# A nanobody against a putative Croceibacter lipoprotein: a ranked series of variants

Target, a putative lipoprotein from Croceibacter: MLRTYIKTILIVLGFGLSSCNSQTTEVITVVNEEEFNTLLANNSNAQLIDVRTVNEFNNGFINNAENIVYDINFKNKLEALDKTKPVMVYCKSGGRSAKASKILEAEGFKIVYDLDGGYDNYRKKAQ

Starting binder, a 122-residue nanobody (VHH): DVQLVESGGGLVQPGGSLRLSCAASGFTFSIAAMGWFRQAPGKEREFIGAIIGSGSRTFYAVSVKGRFTISRDNSKNTLYLQMNSLRPEDTAVYYCAAGLLLSRDSSRWSYWGQGTLVTVSS

Predicted structure:
């Protein structure tokens, strides 16, 4: 199911009753396979990245995915991506893609969709 | 009602060429990975190659790389296989496959055509 990140930092506890922080749009949305497929169908220019290892990718991947391996150098591999366009990210089961999503957000990407349950769940449902 | 219909198979001499087509209907063609597999008598189904939905990247088995070219025309919902420099070993039934996953493993593909026979013989 779609997960919405509610950041405690959206609640400003300072002296200014700054309600401006409450308008912060969440960057990362965790989506299920149906939502993911809808996004792919409606966004022909979606930037779909597979952050699994090269070996995992070579054994099968979601159509149109580019392999950008999640490792210590991940943030240095993002230069080909357009930060103003949505990035759809997945890994095997969700762990690496959650971490990759945080790096994408930190690097200035505006919209990130993270596939809940990863490739393993998607593959079972696609059959 | 997904349908994949292969055509263009036939008898060809060694060194010859054939072009196979796969007409697709019943799904949004542009979002599907498309693949070619073949099966010779007594053998398992063999991955030949695949092409991602956008058409921008292709993948080939080592046995056909440099001789076979996969392409797709998303405006016509058609997948193609150009086979050049054909050898007797290329004799097989050729199958078109479609799916949301691109893989060398035939079990990962959702839809299959009925196949078209290619015979390479003098």
């Amino acid at each position: 199911m779609l997960r919405t990140y509610i950041k405690t930092i959206l609640i400003v506890l300072g002296f200014g009753l700054s309600s401006c922080n409450s308008q912060t749009t969440e960057v990362i949305t965790v989506v299920n396979e149906e939502e993911f497929n809808t996004l792919l169908a409606n966004n022909s220019n979606a930037q779909l990245i597979d952050v699994r290892t090269v070996n995992e990718f070579n054994n099968g991947f979601i159509n149109n995915a580019e392999n950008i391996v999640y490792d210590i150098n991940f943030k240095n591999k993002l230069e080909a991506l357009d930060k103003t366009k949505p990035v759809m990210v997945y890994c095997k089961s969700g762990g690496r893609s959650a971490k990759a999503s945080k790096i994408l957000e930190a690097e200035g990407f505006k919209i990130v969709y993270d596939l809940d349950g990863g490739y393993d769940n998607y593959r079972k449902k696609a059959q | 009602d997904v349908q994949l219909v292969e055509s263009g198979g036939g008898l060809v001499q060694p060194g010859g060429s054939l072009r196979l087509s796969c007409a697709a209907s019943g799904f949004t063609f542009s979002i599907a990975a498309m693949g070619w597999f073949r099966q010779a008598p007594g053998k398992e189904r063999e991955f030949i190659g695949a092409i991602i939905g956008s058409g921008s990247r292709t993948f080939y088995a080592v046995s056909v790389k440099g001789r076979f070219t996969i392409s797709r025309d998303n405006s016509k919902n058609t997948l193609y296989l150009q086979m050049n420099s054909l050898r007797p070993e290329d004799t097989a039934v050729y199958y078109c496959a479609a799916g949301l996953l691109l893989s060398r493993d035939s079990s990962r593909w959702s839809y299959w055509g009925q196949g078209t026979l290619v015979t390479v013989s003098s």

The site centres on a target loop running from Gly60 to Ala65. Helical Asn58 and Asn59 precede it, Glu66 follows on a strand, and a nearby helix presents Tyr119, Tyr122, Arg123 and Ala126. All three of the nanobody's CDR loops touch this surface. Residues are numbered sequentially along each chain, not by an antibody scheme.

All structures and outcomes here are computed, and none has been confirmed by experiment.

## Round 1: I52L

Binder Ile52, in CDR2, rests against target Phe61 and Asn64. Once I52L is introduced, the nanobody is predicted to bind far more weakly than the starting design.

The variant cannot be placed reliably on the target, so its contacts are unknown. Leucine matches isoleucine in size but branches one carbon farther out, which suggests that shape matters here. The edit is dropped.

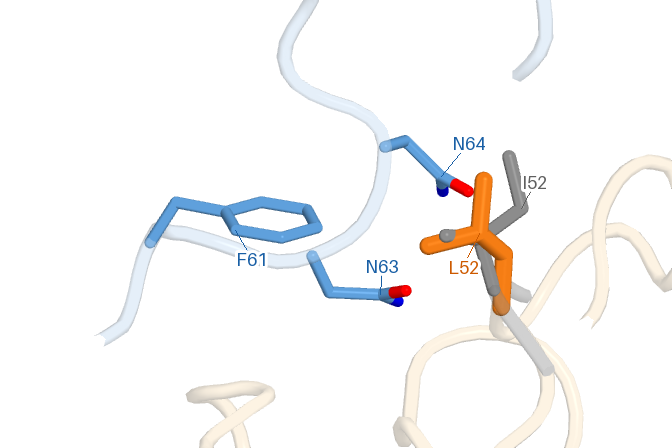
Binder edit I52L beside target Phe61, Asn63 and Asn64, with the old side chain gray, the new one orange and target residues blue. Each close-up shows one of several predicted models, with close polar atoms joined by dashes; the text follows the consensus of the predictions, so the two can differ.

## Round 2: G53R

Binder Gly53, in CDR2, hydrogen-bonds through its backbone to target Asn63 and Asn64. The binder bearing G53R is predicted to stick about as well as the starting design.

Arginine keeps the backbone bond to target Asn63, loses the one to Asn64, lies against both residues and bonds to the backbone of target Leu40. Binder Leu102 also gains contact with target Asn63. These gains may simply offset the lost bond and glycine's backbone freedom. Glycine stays.

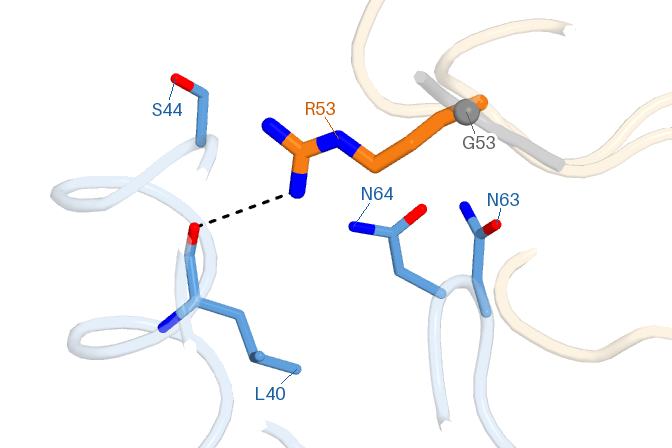
Binder edit G53R with target Leu40, Ser44, Asn63 and Asn64.

## Round 3: L100Q

In CDR3, binder Leu100 shares a backbone-to-backbone hydrogen bond with target Asn63 and leans on target Ala126. It is changed to glutamine, and the predicted outcome for binding is a decline.

No dependable model of the complex emerges. A polar amide may be a poor substitute for a hydrocarbon next to the target's alanine, but there are no contacts to check this against. Leucine is retained.

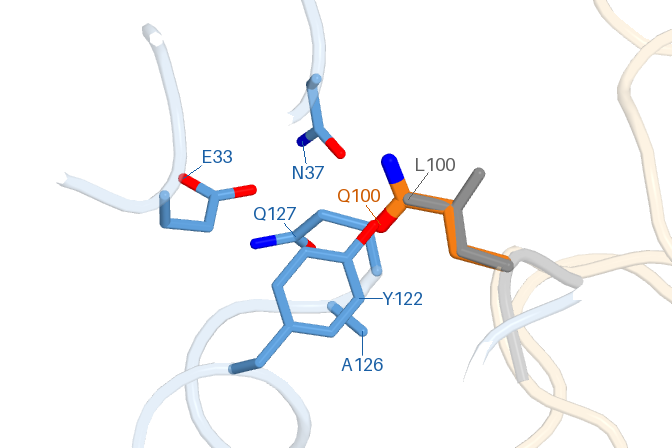
Binder edit L100Q with target residues including Asn37, Tyr122 and Ala126.

## Round 4: I31N

Binder Ile31, in CDR1, makes a hydrogen bond from its backbone to target Asn63. Carrying I31N, the binder forms a modelled interaction stronger than that of the starting design.

Asparagine keeps the same bond, and binder Leu102 now touches target Asn63. A polar side chain may suit these surroundings better, although the unchanged local contact does not explain the gain. I31N is carried forward in the best design so far.

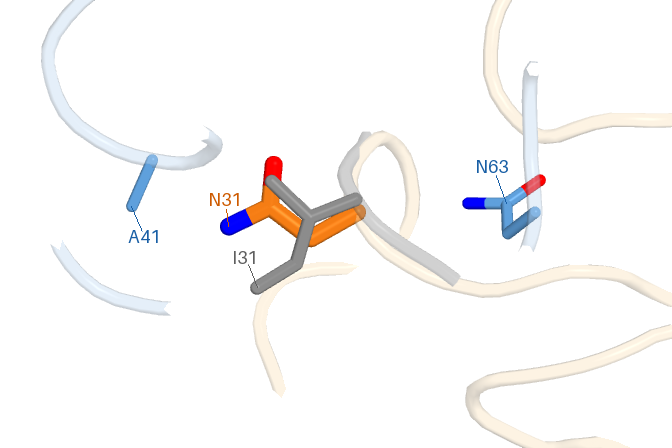
Binder edit I31N with target Ala41 and Asn63.

## Round 5: R104K

Binder Arg104, in CDR3, only grazes target Asn58 and Asn59. The binder with R104K is expected to bind about as avidly as the best design so far.

Lysine brushes target Asn58 alone. Elsewhere, binder Leu100 meets target Tyr122 and binder Ser110 bonds to the backbone of target Ala126, while binder Arg57 loses its packing against target Glu66. Exchanging one positive side chain for another at the rim probably matters little. The edit is not kept.

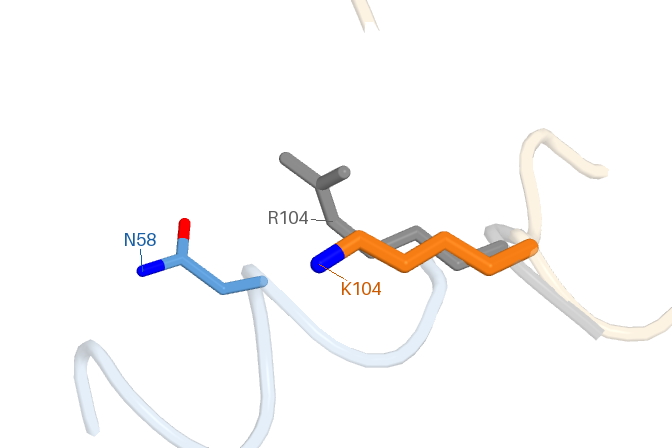
Binder edit R104K next to target Asn58.

## Round 6: R57I

Binder Arg57, in CDR2, lies against target Glu66, forms a salt bridge with it and hydrogen-bonds to the backbone of target Ala65. In the prediction, R57I seems to hurt binding severely.

The variant has no trustworthy placement on the target. Isoleucine's side chain offers neither a charge nor a hydrogen-bond donor, so the loss of arginine's polar contacts is the likely cause. Arginine stays.

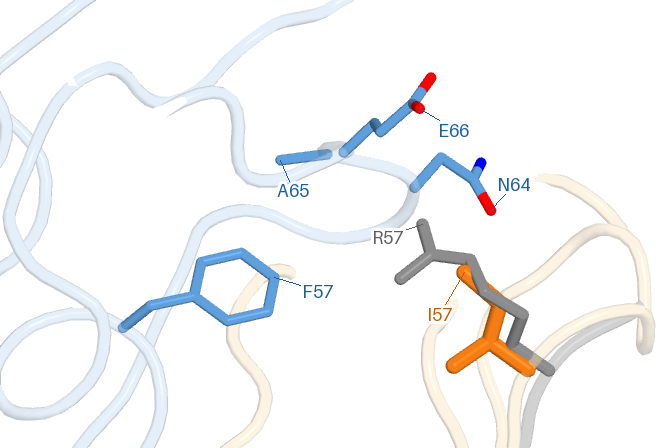
Binder edit R57I with target Phe57, Asn64, Ala65 and Glu66.

## Round 7: L101I

Binder Leu101, in CDR3, sits against Tyr122 and Arg123 on the target helix. Once L101I is introduced, the nanobody becomes a far tighter binder in the prediction.

Isoleucine keeps both contacts and adds target Tyr119. Its branch close to the backbone probably fits the surface formed by the two tyrosines more snugly. That apparently outweighs the packing lost between binder Arg57 and target Glu66, and between binder Leu102 and target Asn63. The best design so far is now I31N+L101I.

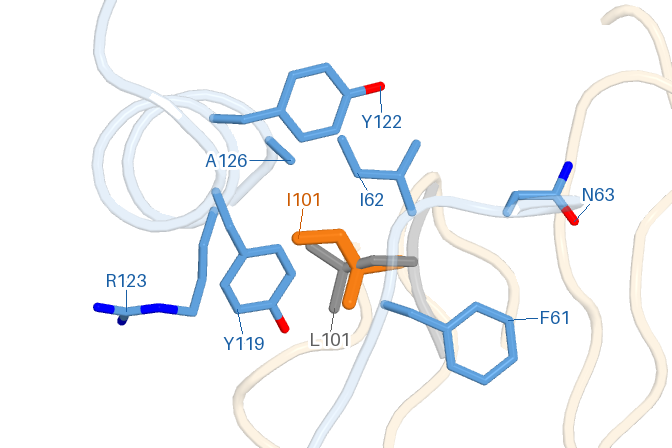
Binder edit L101I with target residues including Ile62, Tyr119, Tyr122 and Arg123.

## Round 8: R57N

Binder Arg57 still has its salt bridge to target Glu66 and its bond to the backbone of target Ala65. The binder bearing R57N is predicted to stick worse than the best design so far.

Asparagine makes no lasting contact with the target, and binder Leu100 loses touch with target Ala126. Polarity alone seems insufficient, since this short, neutral side chain lacks arginine's reach and charge. The edit is dropped.

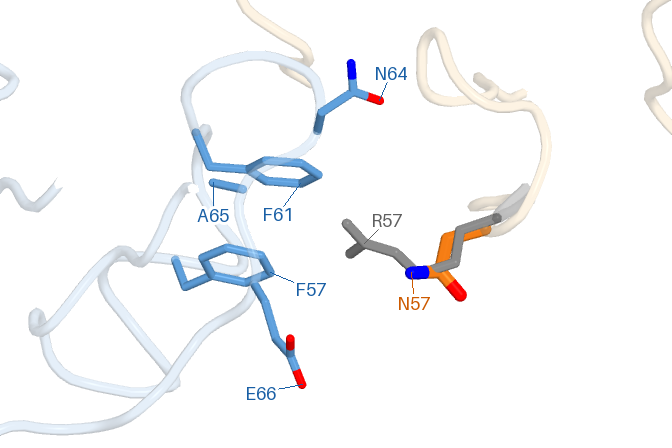
Binder edit R57N with target residues including Asn64, Ala65 and Glu66.

## Round 9: I52T

Binder Ile52, which contacts target Phe61 and Asn64, is changed to threonine. The computed outcome for binding is a decline.

Threonine touches only target Phe61. Binder Ser54 gains a hydrogen bond to target Asn64, but binder Arg57 loses its bond to the backbone of target Ala65, and binder Leu100 leaves target Ala126. Threonine branches like isoleucine but is smaller and polar, so it probably fills the space less well. Isoleucine stays.

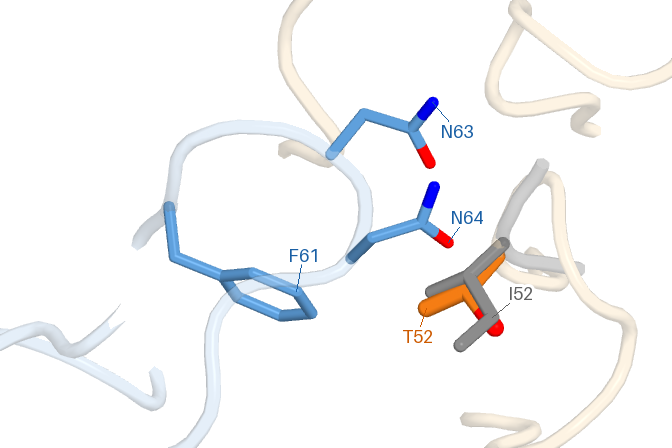
Binder edit I52T with target Phe61, Asn63 and Asn64.

## Round 10: A32Y

Binder Ala32, in CDR1, has only glancing contact with target Asn63. Carrying A32Y, the binder forms an interaction predicted to be stronger than that of the best design so far.

Tyrosine also just skims target Asn63, so the contacts do not account for the result. The ring might help hold the binder's own loops in position. The edit is kept, giving I31N+A32Y+L101I.

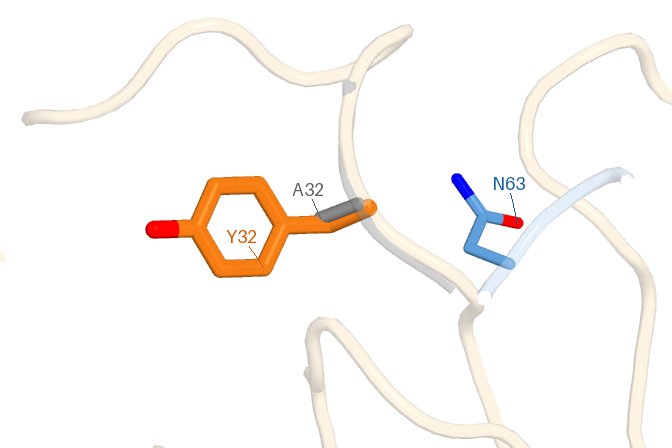
Binder edit A32Y next to target Asn63.

## Round 11: R57N

With binder Tyr32 in place, binder Arg57 bonds to the backbones of target Asn64 and Ala65 and pairs with target Glu66. The binder with R57N is expected to bind less avidly than the best design so far.

Asparagine again finds no stable partner on the target. The same result in two backgrounds supports the inference that this position needs a long, positive side chain. Arginine is retained.

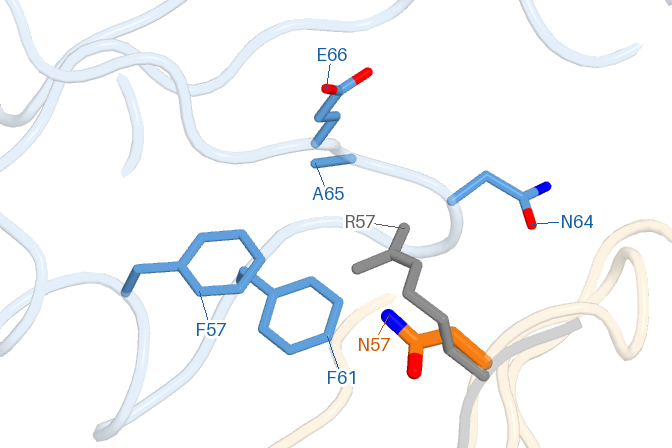
Binder edit R57N with target Phe57, Phe61, Asn64, Ala65 and Glu66.

## Round 12: S30G

Binder Ser30, in CDR1, scarcely reaches target Asn63. S30G seems not to matter for predicted binding.

Glycine makes only marginal contact with target Asn63 and Asn64. The serine hydroxyl probably contributes little at this edge of the interface, and the edit is not carried forward.

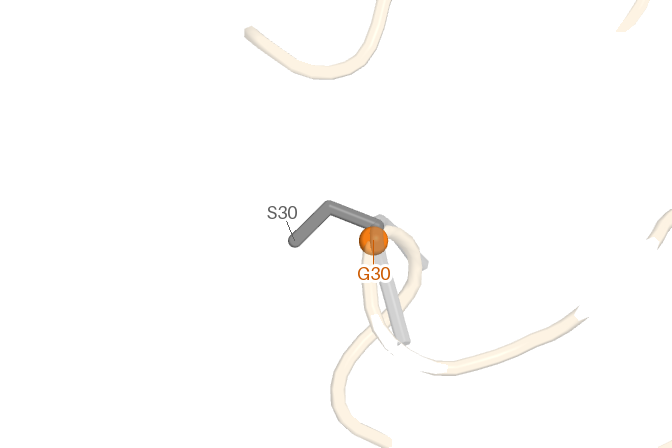
Binder edit S30G, with no target residue near enough to be drawn.

## Round 13: G53Y

The backbone of binder Gly53 bonds to both Asn63 and Asn64 of the target loop. Once G53Y is introduced, the nanobody is predicted to become a far weaker binder.

Tyrosine lies against both asparagines, keeps the backbone bond to target Asn63, and hydrogen-bonds to target Asn64 and the backbone of target Ser44. However, target Asn64 loses its bonds to the binder backbone at positions 53 and 54, along with its packing against binder Ile52. Size alone is an unlikely cause, since flexible arginine is tolerated in the starting design. The rigid ring more probably displaces its CDR2 neighbours. Glycine stays.

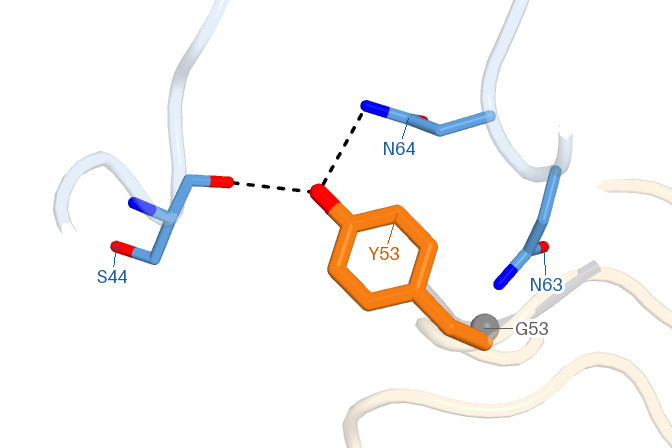
Binder edit G53Y with target Ser44, Asn63 and Asn64.

## Round 14: R108S

Binder Arg108, in CDR3, rests on target Arg123, bringing two positive charges close together. The binder bearing R108S is modelled to stick about as well as the best design so far.

Serine hydrogen-bonds to target Arg123. The new bond and the relief from repulsion may be balanced by lost packing, or the like charges may cost little to begin with. The edit is not kept.

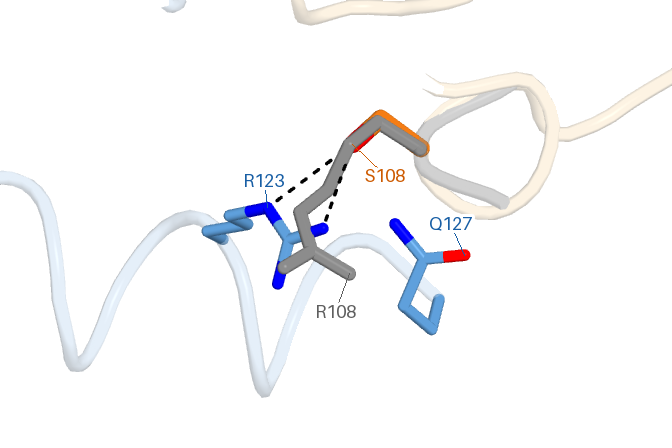
Binder edit R108S with target Arg123 and Gln127.

## Round 15: I52R

Binder Ile52, lying against target Phe61 and Asn64, is changed to arginine. The predicted outcome for binding is a steep decline.

Arginine still touches target Asn64 and forms a salt bridge with target Glu66, but it gives up target Phe61. Binder Ser54 gains a bond to target Asn64, while binder Arg57 loses both of its bonds to the target backbone. A second positive charge near the same glutamate probably cannot repay the lost nonpolar contact and the disturbance to binder Arg57. The edit is dropped.

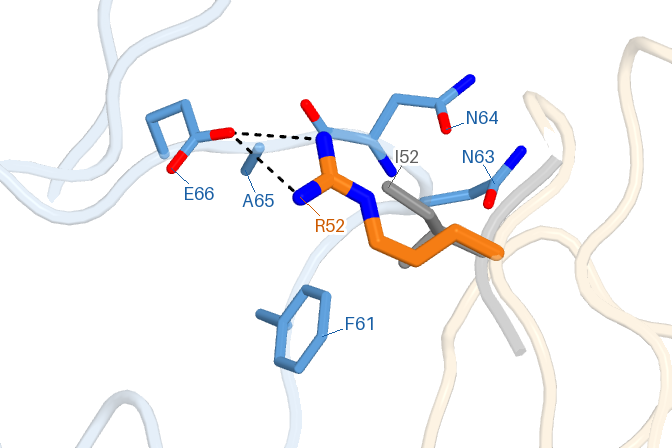
Binder edit I52R with target residues including Phe61, Asn64 and Glu66.

## Round 16: G53T

Threonine replaces binder Gly53, whose backbone bonds to target Asn63 and Asn64. Carrying G53T, the binder forms a computed interaction far weaker than that of the best design so far.

Threonine keeps both bonds and adds another to target Asn64. Yet binder Ile52 comes away from target Phe61, and binder Ser54 loses its backbone bond to target Asn64. As with tyrosine, the cost appears to fall on the neighbours, perhaps because a branch so near the backbone crowds the loop. Glycine is retained.

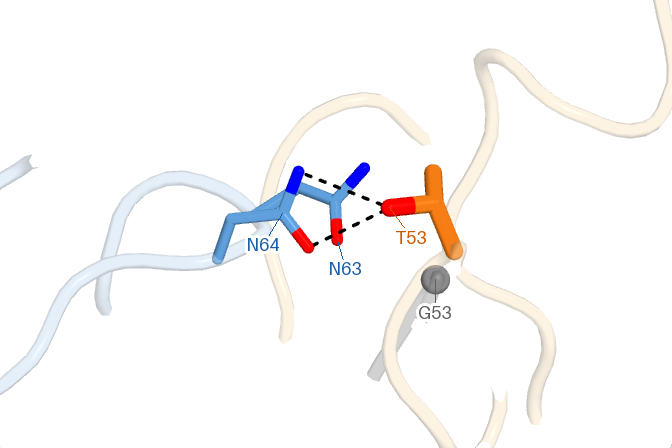
Binder edit G53T with target Asn63 and Asn64.

## Round 17: I52L

Leucine replaces binder Ile52, the partner of target Phe61 and Asn64, this time in I31N+A32Y+L101I. The binder with I52L is expected to bind less avidly than the best design so far.

Leucine touches the same two target residues, and binder Ser54 gains a bond to target Asn64. Binder Arg57, however, loses its bonds to the backbones of target Asn64 and Ala65. Threonine and arginine at position 52 also cost it the bond to Ala65, which suggests that isoleucine helps seat the rest of CDR2. The edit is dropped.

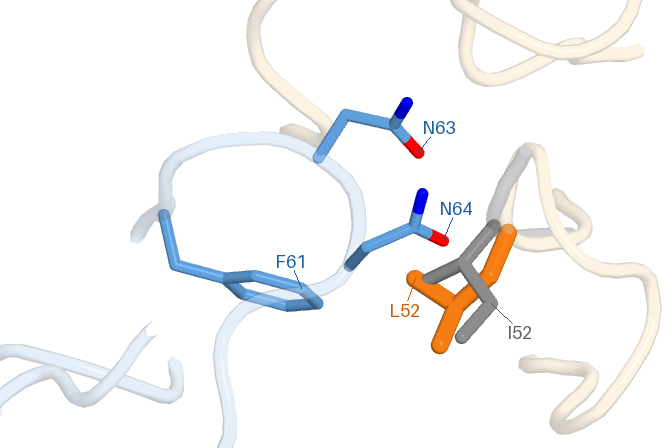
Binder edit I52L with target Phe61, Asn63 and Asn64.

## I31N+A32Y+L101I

The top-ranked design carries I31N+A32Y+L101I. It is predicted to bind far better than the starting design, and its interface is modelled with confidence.

Its sequence: DVQLVESGGGLVQPGGSLRLSCAASGFTFSNYAMGWFRQAPGKEREFIGAIIGSGSRTFYAVSVKGRFTISRDNSKNTLYLQMNSLRPEDTAVYYCAAGLILSRDSSRWSYWGQGTLVTVSS

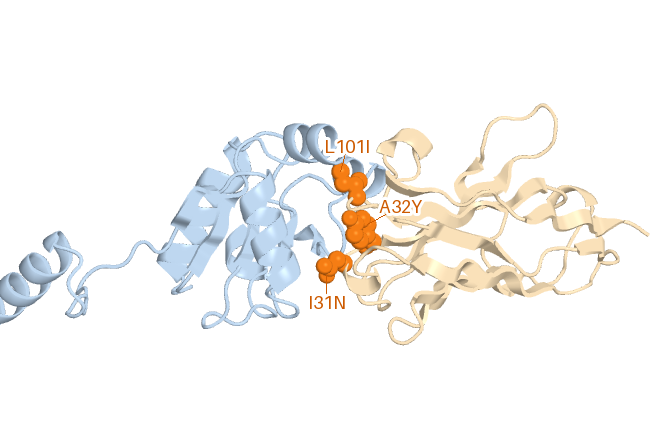
The whole complex, with the target pale blue, the binder pale orange and the side chains changed by I31N+A32Y+L101I as orange spheres.

## What this target wants from a binder

The predictions favor a binder that holds the target loop through backbone hydrogen bonds. Binder Asn31, Gly53 and Ser54 use their backbones to engage target Asn63 or Asn64, while binder Leu100 and Leu102 pair with the backbones of target Asn63 and Phe61, respectively.

Around these bonds, they favor nonpolar side chains of particular shapes. Isoleucine at binder position 101, against target Tyr119, Tyr122 and Arg123, gives the largest predicted gain. Isoleucine also beats leucine, threonine and arginine at binder position 52, beside target Phe61, and leucine is preferred to glutamine at position 100. Binder position 57 does best with arginine, which reaches both target Glu66 and the adjacent backbone. In CDR1, Asn31 and Tyr32 are favored for reasons the contacts leave unclear.

Binder positions 30, 104 and 108 tolerate the one substitution tried at each. The predictions argue against short, uncharged residues at binder position 57, and against tyrosine or threonine at position 53, where glycine suffices and arginine is tolerated. In CDR2, an added hydrogen bond or salt bridge does not improve predicted binding when neighbouring residues lose their hold on the target loop.